# Minibinder substitutions against a gene transfer agent family protein

The target was a gene transfer agent family protein from Alphaproteobacteria.

Target sequence: MSTTHREFFGDAERDFRLTPKLIGELERLTDAGIGALCKRLFAGDFSHKDICETVRLGLIGGGEDPQSAANLVAVYASDAPLARVYPTAVSILEAAWFGVDEETEEAAE

Starting binder sequence: SKEELEERIREIFAAYRRTQRREQKVQKKIFKLKEEGGLDSEEDKEEFARLEEEFKELNEILEAQFEELMRLIAQR

Predicted complex (target, then binder):
């Protein structure tokens, strides 16, 4: 069981992971506890900031340095259609909440 | 019913994520094509055009799925 979500994002396969420290940062930045944030994401009450900060912090937890993560978000998320980016944010939170249920994912952790 | 609504939401969300995955595969192909050949040959230019059209079609589907998902969620 892994808490890392992996997908092709922008120009490469990338890992996304919300560590405990990064969850705390996400809570501060979105002004919501992680439970409330997840609820509003699934209720359609999310903000643009909710989506972009989830992706950015996920990239950092997945191994991107903070400046690279911010640049990736600026290029591939902030100006992209929300329809393209929203499911990525959901997948990141689902990985943190439920784990990733792949046999190879367990080995890669 | 409420149970039927939740099932429809799960179904549309699953389809939406499949569409996202198909789009990501197309994006990966586009990136690789541009990186490897720089679109120098006529064959590469034709393949690029086909991939760009597929990407556009997938984006249209993705947007429709997103809108339907949001519409169903609003009915909760």
């Amino acid at each position: 069981m892994s808490t890392t979500h992996r997908e092709f994002f922008g120009d490469a396969e990338r890992d996304f992971r919300l560590t405990p420290k990064l969850i705390g940062e996400l809570e501060r930045l979105t002004d919501a506890g992680i439970g409330a944030l997840c609820k509003r994401l699934f209720a359609g009450d999310f903000s643009h900031k909710d989506i972009c900060e989830t992706v950015r912090l996920g990239l950092i937890g997945g191994g991107e340095d903070p400046q690279s993560a911010a640049n990736l978000v600026a290029v591939y998320a902030s100006d992209a259609p929300l329809a393209r980016v929203y499911p990525t944010a959901v997948s990141i939170l689902e990985a943190a909440w439920f784990g990733v249920d792949e046999e190879t994912e367990e080995a890669a952790e | 019913s409420k149970e039927e609504l939740e099932e429809r939401i799960r179904e549309i969300f699953a389809a939406y994520r499949r569409t996202q995955r198909r789009e990501q595969k197309v994006q990966k192909k586009i990136f690789k094509l541009k990186e490897e050949g720089g679109l120098d040959s006529e064959e590469d230019k034709e393949e690029f055009a086909r991939l760009e059209e597929e990407f556009k079609e997938l984006n249209e589907i993705l947007e429709a799925q997103f809108e339907e998902l949001m519409r169903l969620i609003a009915q909760r």

Every structure and binding outcome described here was computed, not measured.

## Trial 1

Phe13 to His was modeled in the starting binder, and it appeared to impair predicted binding severely. Phe13, on the binder's first helix, had packed against the target's Val90, and the variant had no reliable bound pose. A smaller, more polar ring probably suited that hydrophobic contact poorly. The starting binder remained the template, meaning the best design so far.

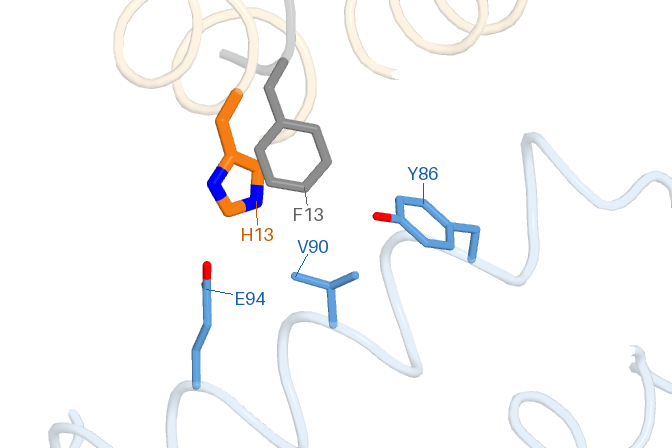
Phe13 to His near target Tyr86, Val90 and Glu94, with the old side chain gray, the new one orange and target residues blue. Each close-up shows one of several predicted models, with close polar atoms joined by dashes; the text counts only contacts that most of the models share.

## Trial 2

With Gln20 to Met, the predicted interaction suffered greatly. Gln20, also on the first helix, had rested on the target's Pro87 and hydrogen-bonded to its Thr88. Methionine is similar in length but a poor hydrogen-bonding partner, which may be why no dependable complex emerged. The template kept glutamine.

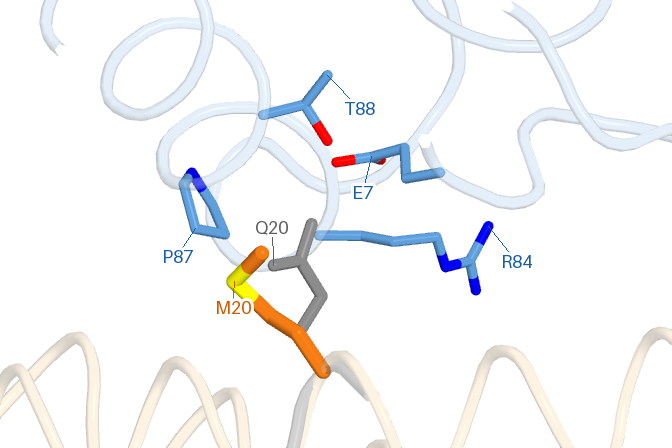
Gln20 to Met, laid onto the template's pose, with target Glu7, Arg84, Pro87 and Thr88.

## Trial 3

Phe13 to Met and Met70 to Arg came next, and predicted binding worsened sharply. The variant could not be placed with confidence. Met70, on the second helix, had packed against the target's Phe46 and Tyr86. Either a charge on that aromatic patch or the loss of the ring against target Val90 could have been responsible. Neither substitution was kept.

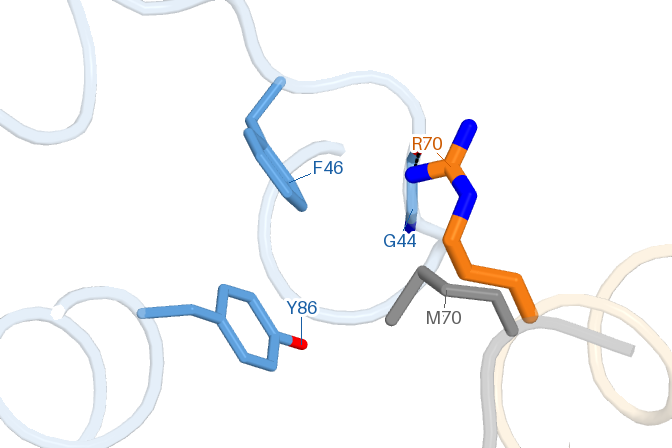
Met70 to Arg beside target Gly44, Phe46 and Tyr86.

## Trial 4

When Gln20 to Ile was put into the binder, predicted affinity fell steeply. Again no reliable pose was found, and glutamine stayed. Like methionine, isoleucine could not replace the hydrogen bond to the target's Thr88, suggesting that this position needed a polar group as well as packing.

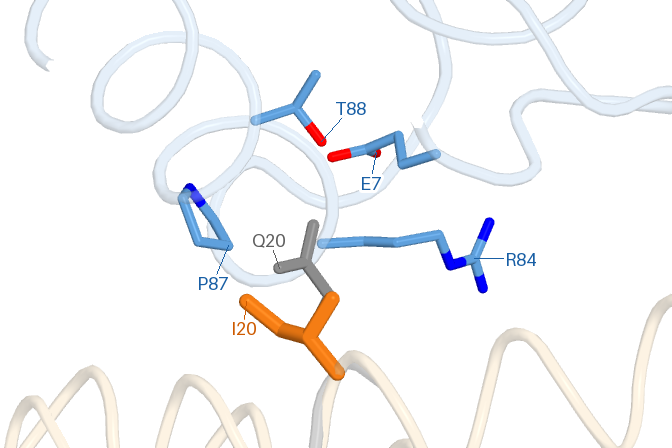
Gln20 to Ile, laid onto the template's pose, with target Glu7, Arg84, Pro87 and Thr88.

## Trial 5

For Gln24 to Asn with Ile73 to Leu, the computed verdict was favorable, and the variant became the template. Gln24 had hydrogen-bonded to the target's Glu7 and Phe8 backbone, whereas the shorter asparagine only grazed them. Leu73 packed on target Ala43, as isoleucine had.

Elsewhere, the binder's Phe13, Phe31 and Phe66 gained packing on target Phe42, Phe8 and Leu82, respectively, while its Glu23 and Leu62 lost some. The helices may have settled more snugly, though neither substitution could be credited alone.

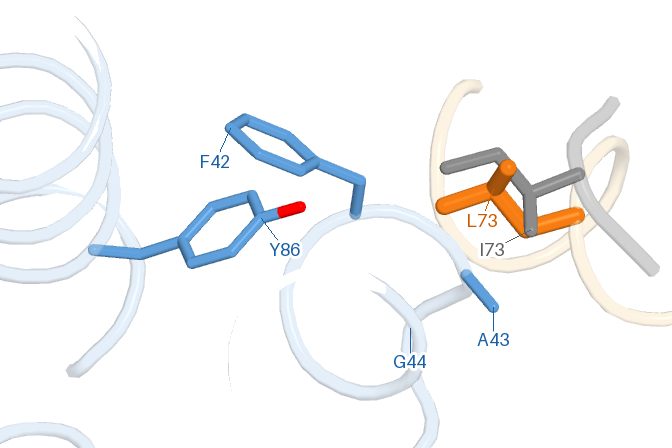
Ile73 to Leu beside target Phe42, Ala43, Gly44 and Tyr86.

## Trial 6

The Glu23 to Leu variant showed a gain in predicted affinity and became the template. On the first helix, a salt bridge to the target's Arg84 gave way to packing against the same residue. Arg84 also gained hydrogen bonds from the binder's Gln20 and Asn24, while losing contact with its Phe55. Leucine plausibly suited the nonpolar stem of the arginine and freed its charged tip for other partners.

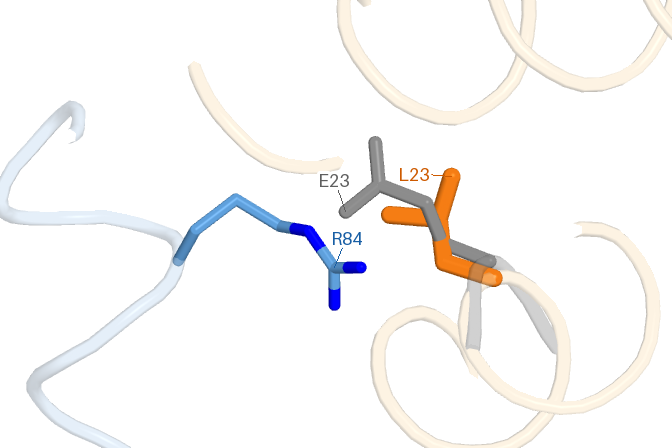
Glu23 to Leu beside target Arg84.

## Trial 7

Gln20 to Tyr, Lys25 to Ala and Phe31 to His were modeled together, and they appeared to enhance predicted binding. Tyr20 kept the contacts with target Thr88 and Pro87, gave up the hydrogen bonds to Arg84, and both packed on and hydrogen-bonded to Glu7. Its hydroxyl offered the polar group that methionine and isoleucine had lacked.

His31 stayed against target Asp11, adding a hydrogen bond to its backbone and packing on Phe8. Ala25 lost the lysine's contact with target Glu109, and the binder's Asn24 shifted from target Glu7 and Arg84 to Phe8. All three substitutions entered the template, their separate contributions unresolved.

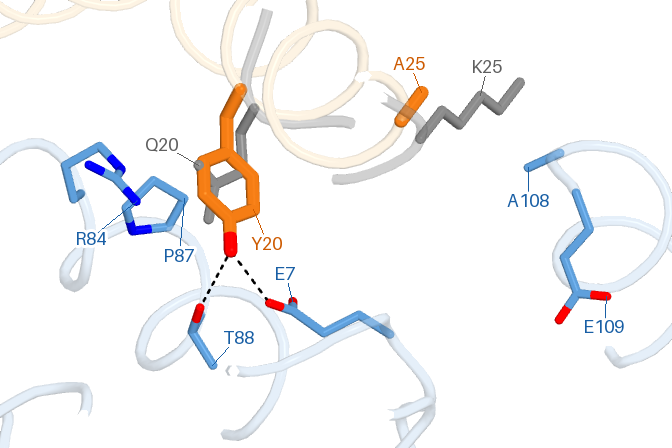
Gln20 to Tyr and Lys25 to Ala, with target Glu7, Arg84, Pro87, Thr88, Ala108 and Glu109.

## Trial 8

With Asn24 to Asp and Leu62 to Phe, the predicted interaction suffered badly. No trustworthy pose remained, and both were dropped. Asn24 had hydrogen-bonded to the target's Phe8 backbone; aspartate lacks its amide donor and would bring negative charge near target Glu7. On the second helix, phenylalanine may have crowded the space where Leu62 met target Ala83 and Arg84. Either change could account for the loss.

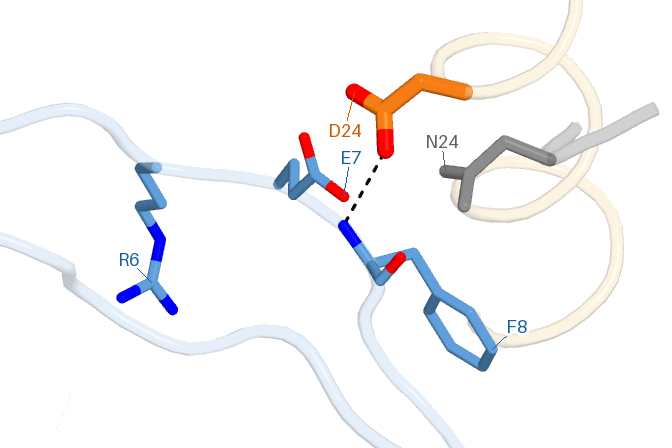
Asn24 to Asp beside target Arg6, Glu7 and Phe8.

## Trial 9

Lys28 to Glu followed, and predicted binding held about level. This first-helix position lost its salt bridge to the target's Glu13 and now placed a like charge nearby, but it still packed on target Phe8. The ion pair therefore seemed to contribute little, as is common for solvent-exposed charges. The template retained lysine.

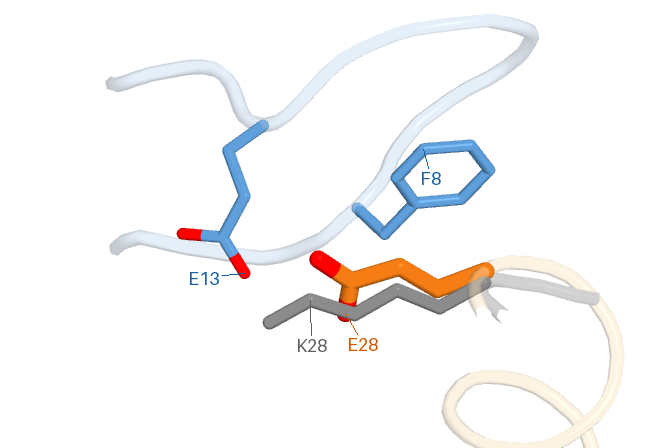
Lys28 to Glu beside target Phe8 and Glu13.

## Trial 10

When Leu62 to Thr was introduced, predicted affinity fell. Leucine had packed on the target's Ala83 and Arg84, but threonine reached only Ala83. The shorter, more polar side chain probably covered too little of this surface, and it also favors helices less. Leucine stayed.

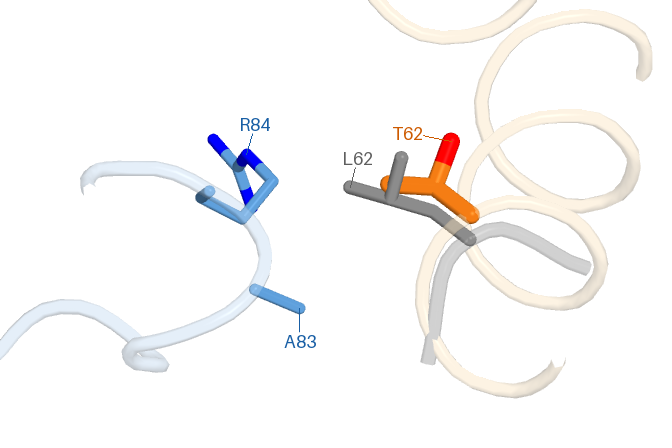
Leu62 to Thr beside target Ala83 and Arg84.

## Trial 11

For Tyr16 to Arg, Glu63 to Ala and Met70 to Ile, the computed verdict was strongly unfavorable. The variant had no credible pose and was set aside. Tyr16, on the first helix, had packed on the target's Tyr86 and Pro87 and hydrogen-bonded to its Ala83 backbone. Met70 had also leaned on Tyr86, whereas Glu63 had only brushed Ala83. Disturbed packing around target Tyr86 was a plausible cause, though no single substitution was isolated.

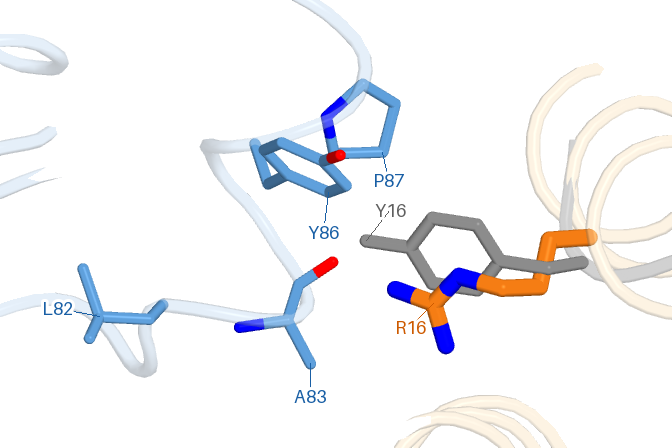
Tyr16 to Arg, laid onto the template's pose, with target Leu82, Ala83, Tyr86 and Pro87.

## Trial 12

The variant with Arg17 to Lys, Leu73 to Phe and Arg76 to Gln showed essentially no change in predicted affinity. Lys17 preserved the salt bridge to target Glu94 but lost the hydrogen bond to Ser91. Phe73 extended its packing from target Ala43 to Phe42 and Gly44, and the binder's last residue, 76, made only glancing contact in either form. Gains and losses may have cancelled, or each may have mattered little. None was carried forward.

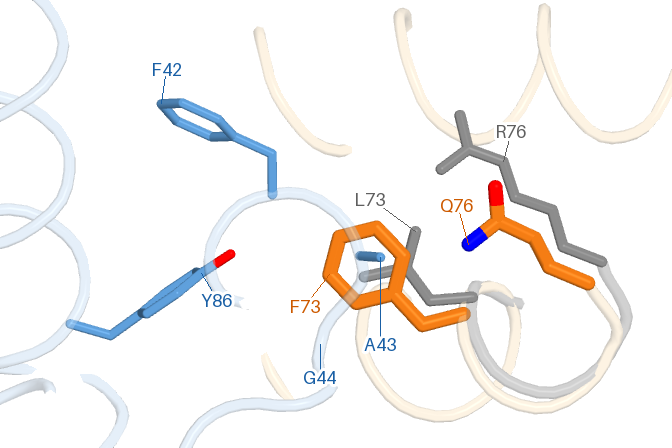
Leu73 to Phe and Arg76 to Gln, with target Phe42, Ala43, Gly44 and Tyr86.

## Trial 13

Gln27 to Ala and Glu54 to Arg were modeled together, and they appeared to leave predicted binding about the same. Alanine gave up most of the glutamine's packing on the target's Phe8, while position 54, on the second helix, had no lasting target contact with either charge. The binder's Gln27 thus seemed dispensable. The template was unchanged.

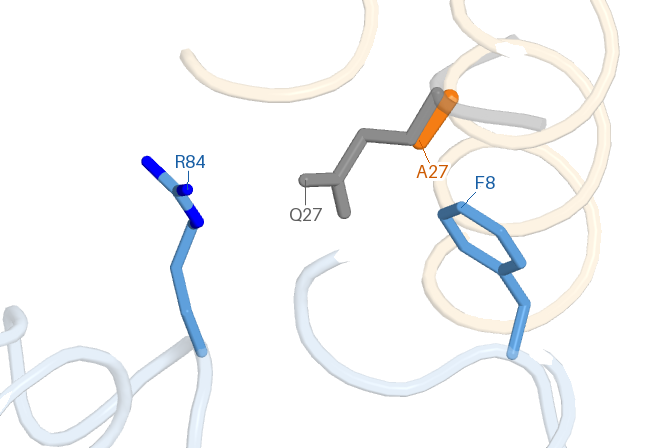
Gln27 to Ala with target Phe8 and Arg84.

## Trial 14

With Tyr16 to Leu, Tyr20 to Gln and Met70 to Lys, the predicted interaction suffered heavily. No reliable complex was obtained, and the template stood. Glutamine at position 20 had been compatible with earlier templates, so suspicion fell more on the other two. Leu16 could not hydrogen-bond to the target's Ala83 backbone as tyrosine had, and Lys70 would bring a charge to target Phe46 and Tyr86.

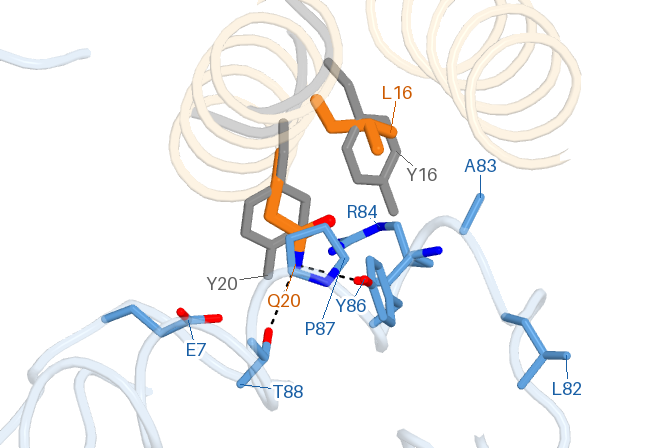
Tyr20 to Gln and Tyr16 to Leu, with target Glu7, Leu82, Ala83, Arg84, Tyr86, Pro87 and Thr88.

## Trial 15

Tyr16 to Trp and Gln27 to Arg were tried next, and predicted binding worsened drastically. The pose became uncertain, and neither was kept. Tryptophan is aromatic but bulkier than tyrosine and lacks its hydroxyl, so it may have fitted poorly among target Ala83, Tyr86 and Pro87. Position 27 had tolerated alanine, but that did not rule out harm from a large, charged arginine beside target Phe8.

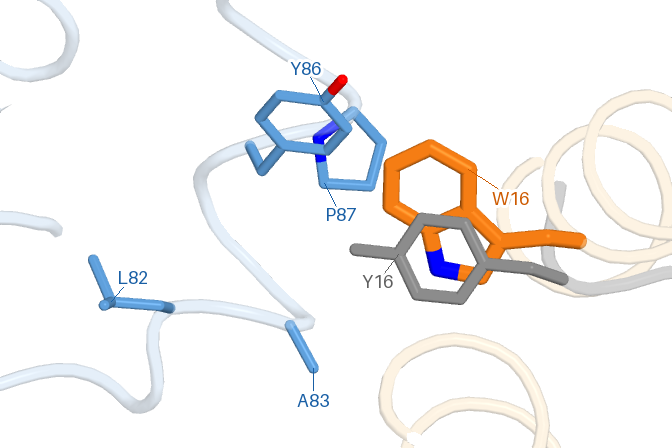
Tyr16 to Trp beside target Leu82, Ala83, Tyr86 and Pro87.

## Trial 16

When Lys2 to Arg and Asn59 to Asp were put into the binder, predicted affinity rose, and both entered the template. Position 2 made no steady contact before or after. On the second helix, Asn59 had scarcely reached the target's Arg84, whereas Asp59 formed a salt bridge with it, and the binder's Tyr20 now packed on it too. This made Asp59 the likelier contributor, although it was not tested alone.

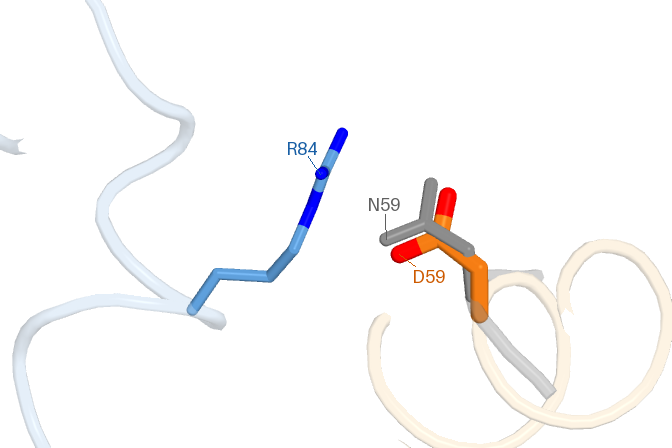
Asn59 to Asp beside target Arg84.

## Final design and what the target favors

The design from trial 16 was the best overall, with a confidently modeled interface and far better predicted binding than the start. It carried Lys2 to Arg, Gln20 to Tyr, Glu23 to Leu, Gln24 to Asn, Lys25 to Ala, Phe31 to His, Asn59 to Asp and Ile73 to Leu.

Final binder sequence: SREELEERIREIFAAYRRTYRRLNAVQKKIHKLKEEGGLDSEEDKEEFARLEEEFKELDEILEAQFEELMRLLAQR

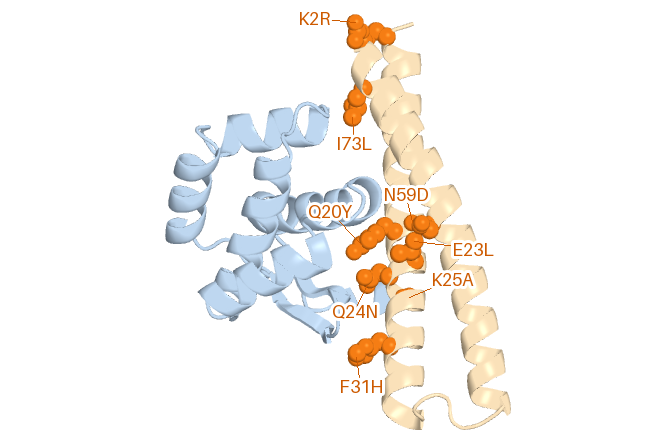
The final complex, with the target pale blue, the binder pale orange and side chains that differ from the start as orange spheres.

The predictions favored hydrophobic cover along the target helix running from Leu82 to Val90, supplied by the binder's Phe13, Tyr16, Leu62, Phe66 and Met70. Position 20 appeared to need both packing and a hydrogen bond to target Thr88, as tyrosine or glutamine provided. Near target Arg84, the preferred combination was aspartate at 59 and leucine at 23, although Leu23 made no steady contact in the final model. Asn24 and His31 bonded to the target's backbone at Phe8 and Asp11. Binder positions 17, 27, 28, 54, 73 and 76 tolerated some change.

The predictions argued against histidine at 13, purely nonpolar side chains at 20 and threonine at 62. They also cautioned against replacing Tyr16 or Met70, or combining Asp24 with Phe62, though those losses all came from variants with several substitutions.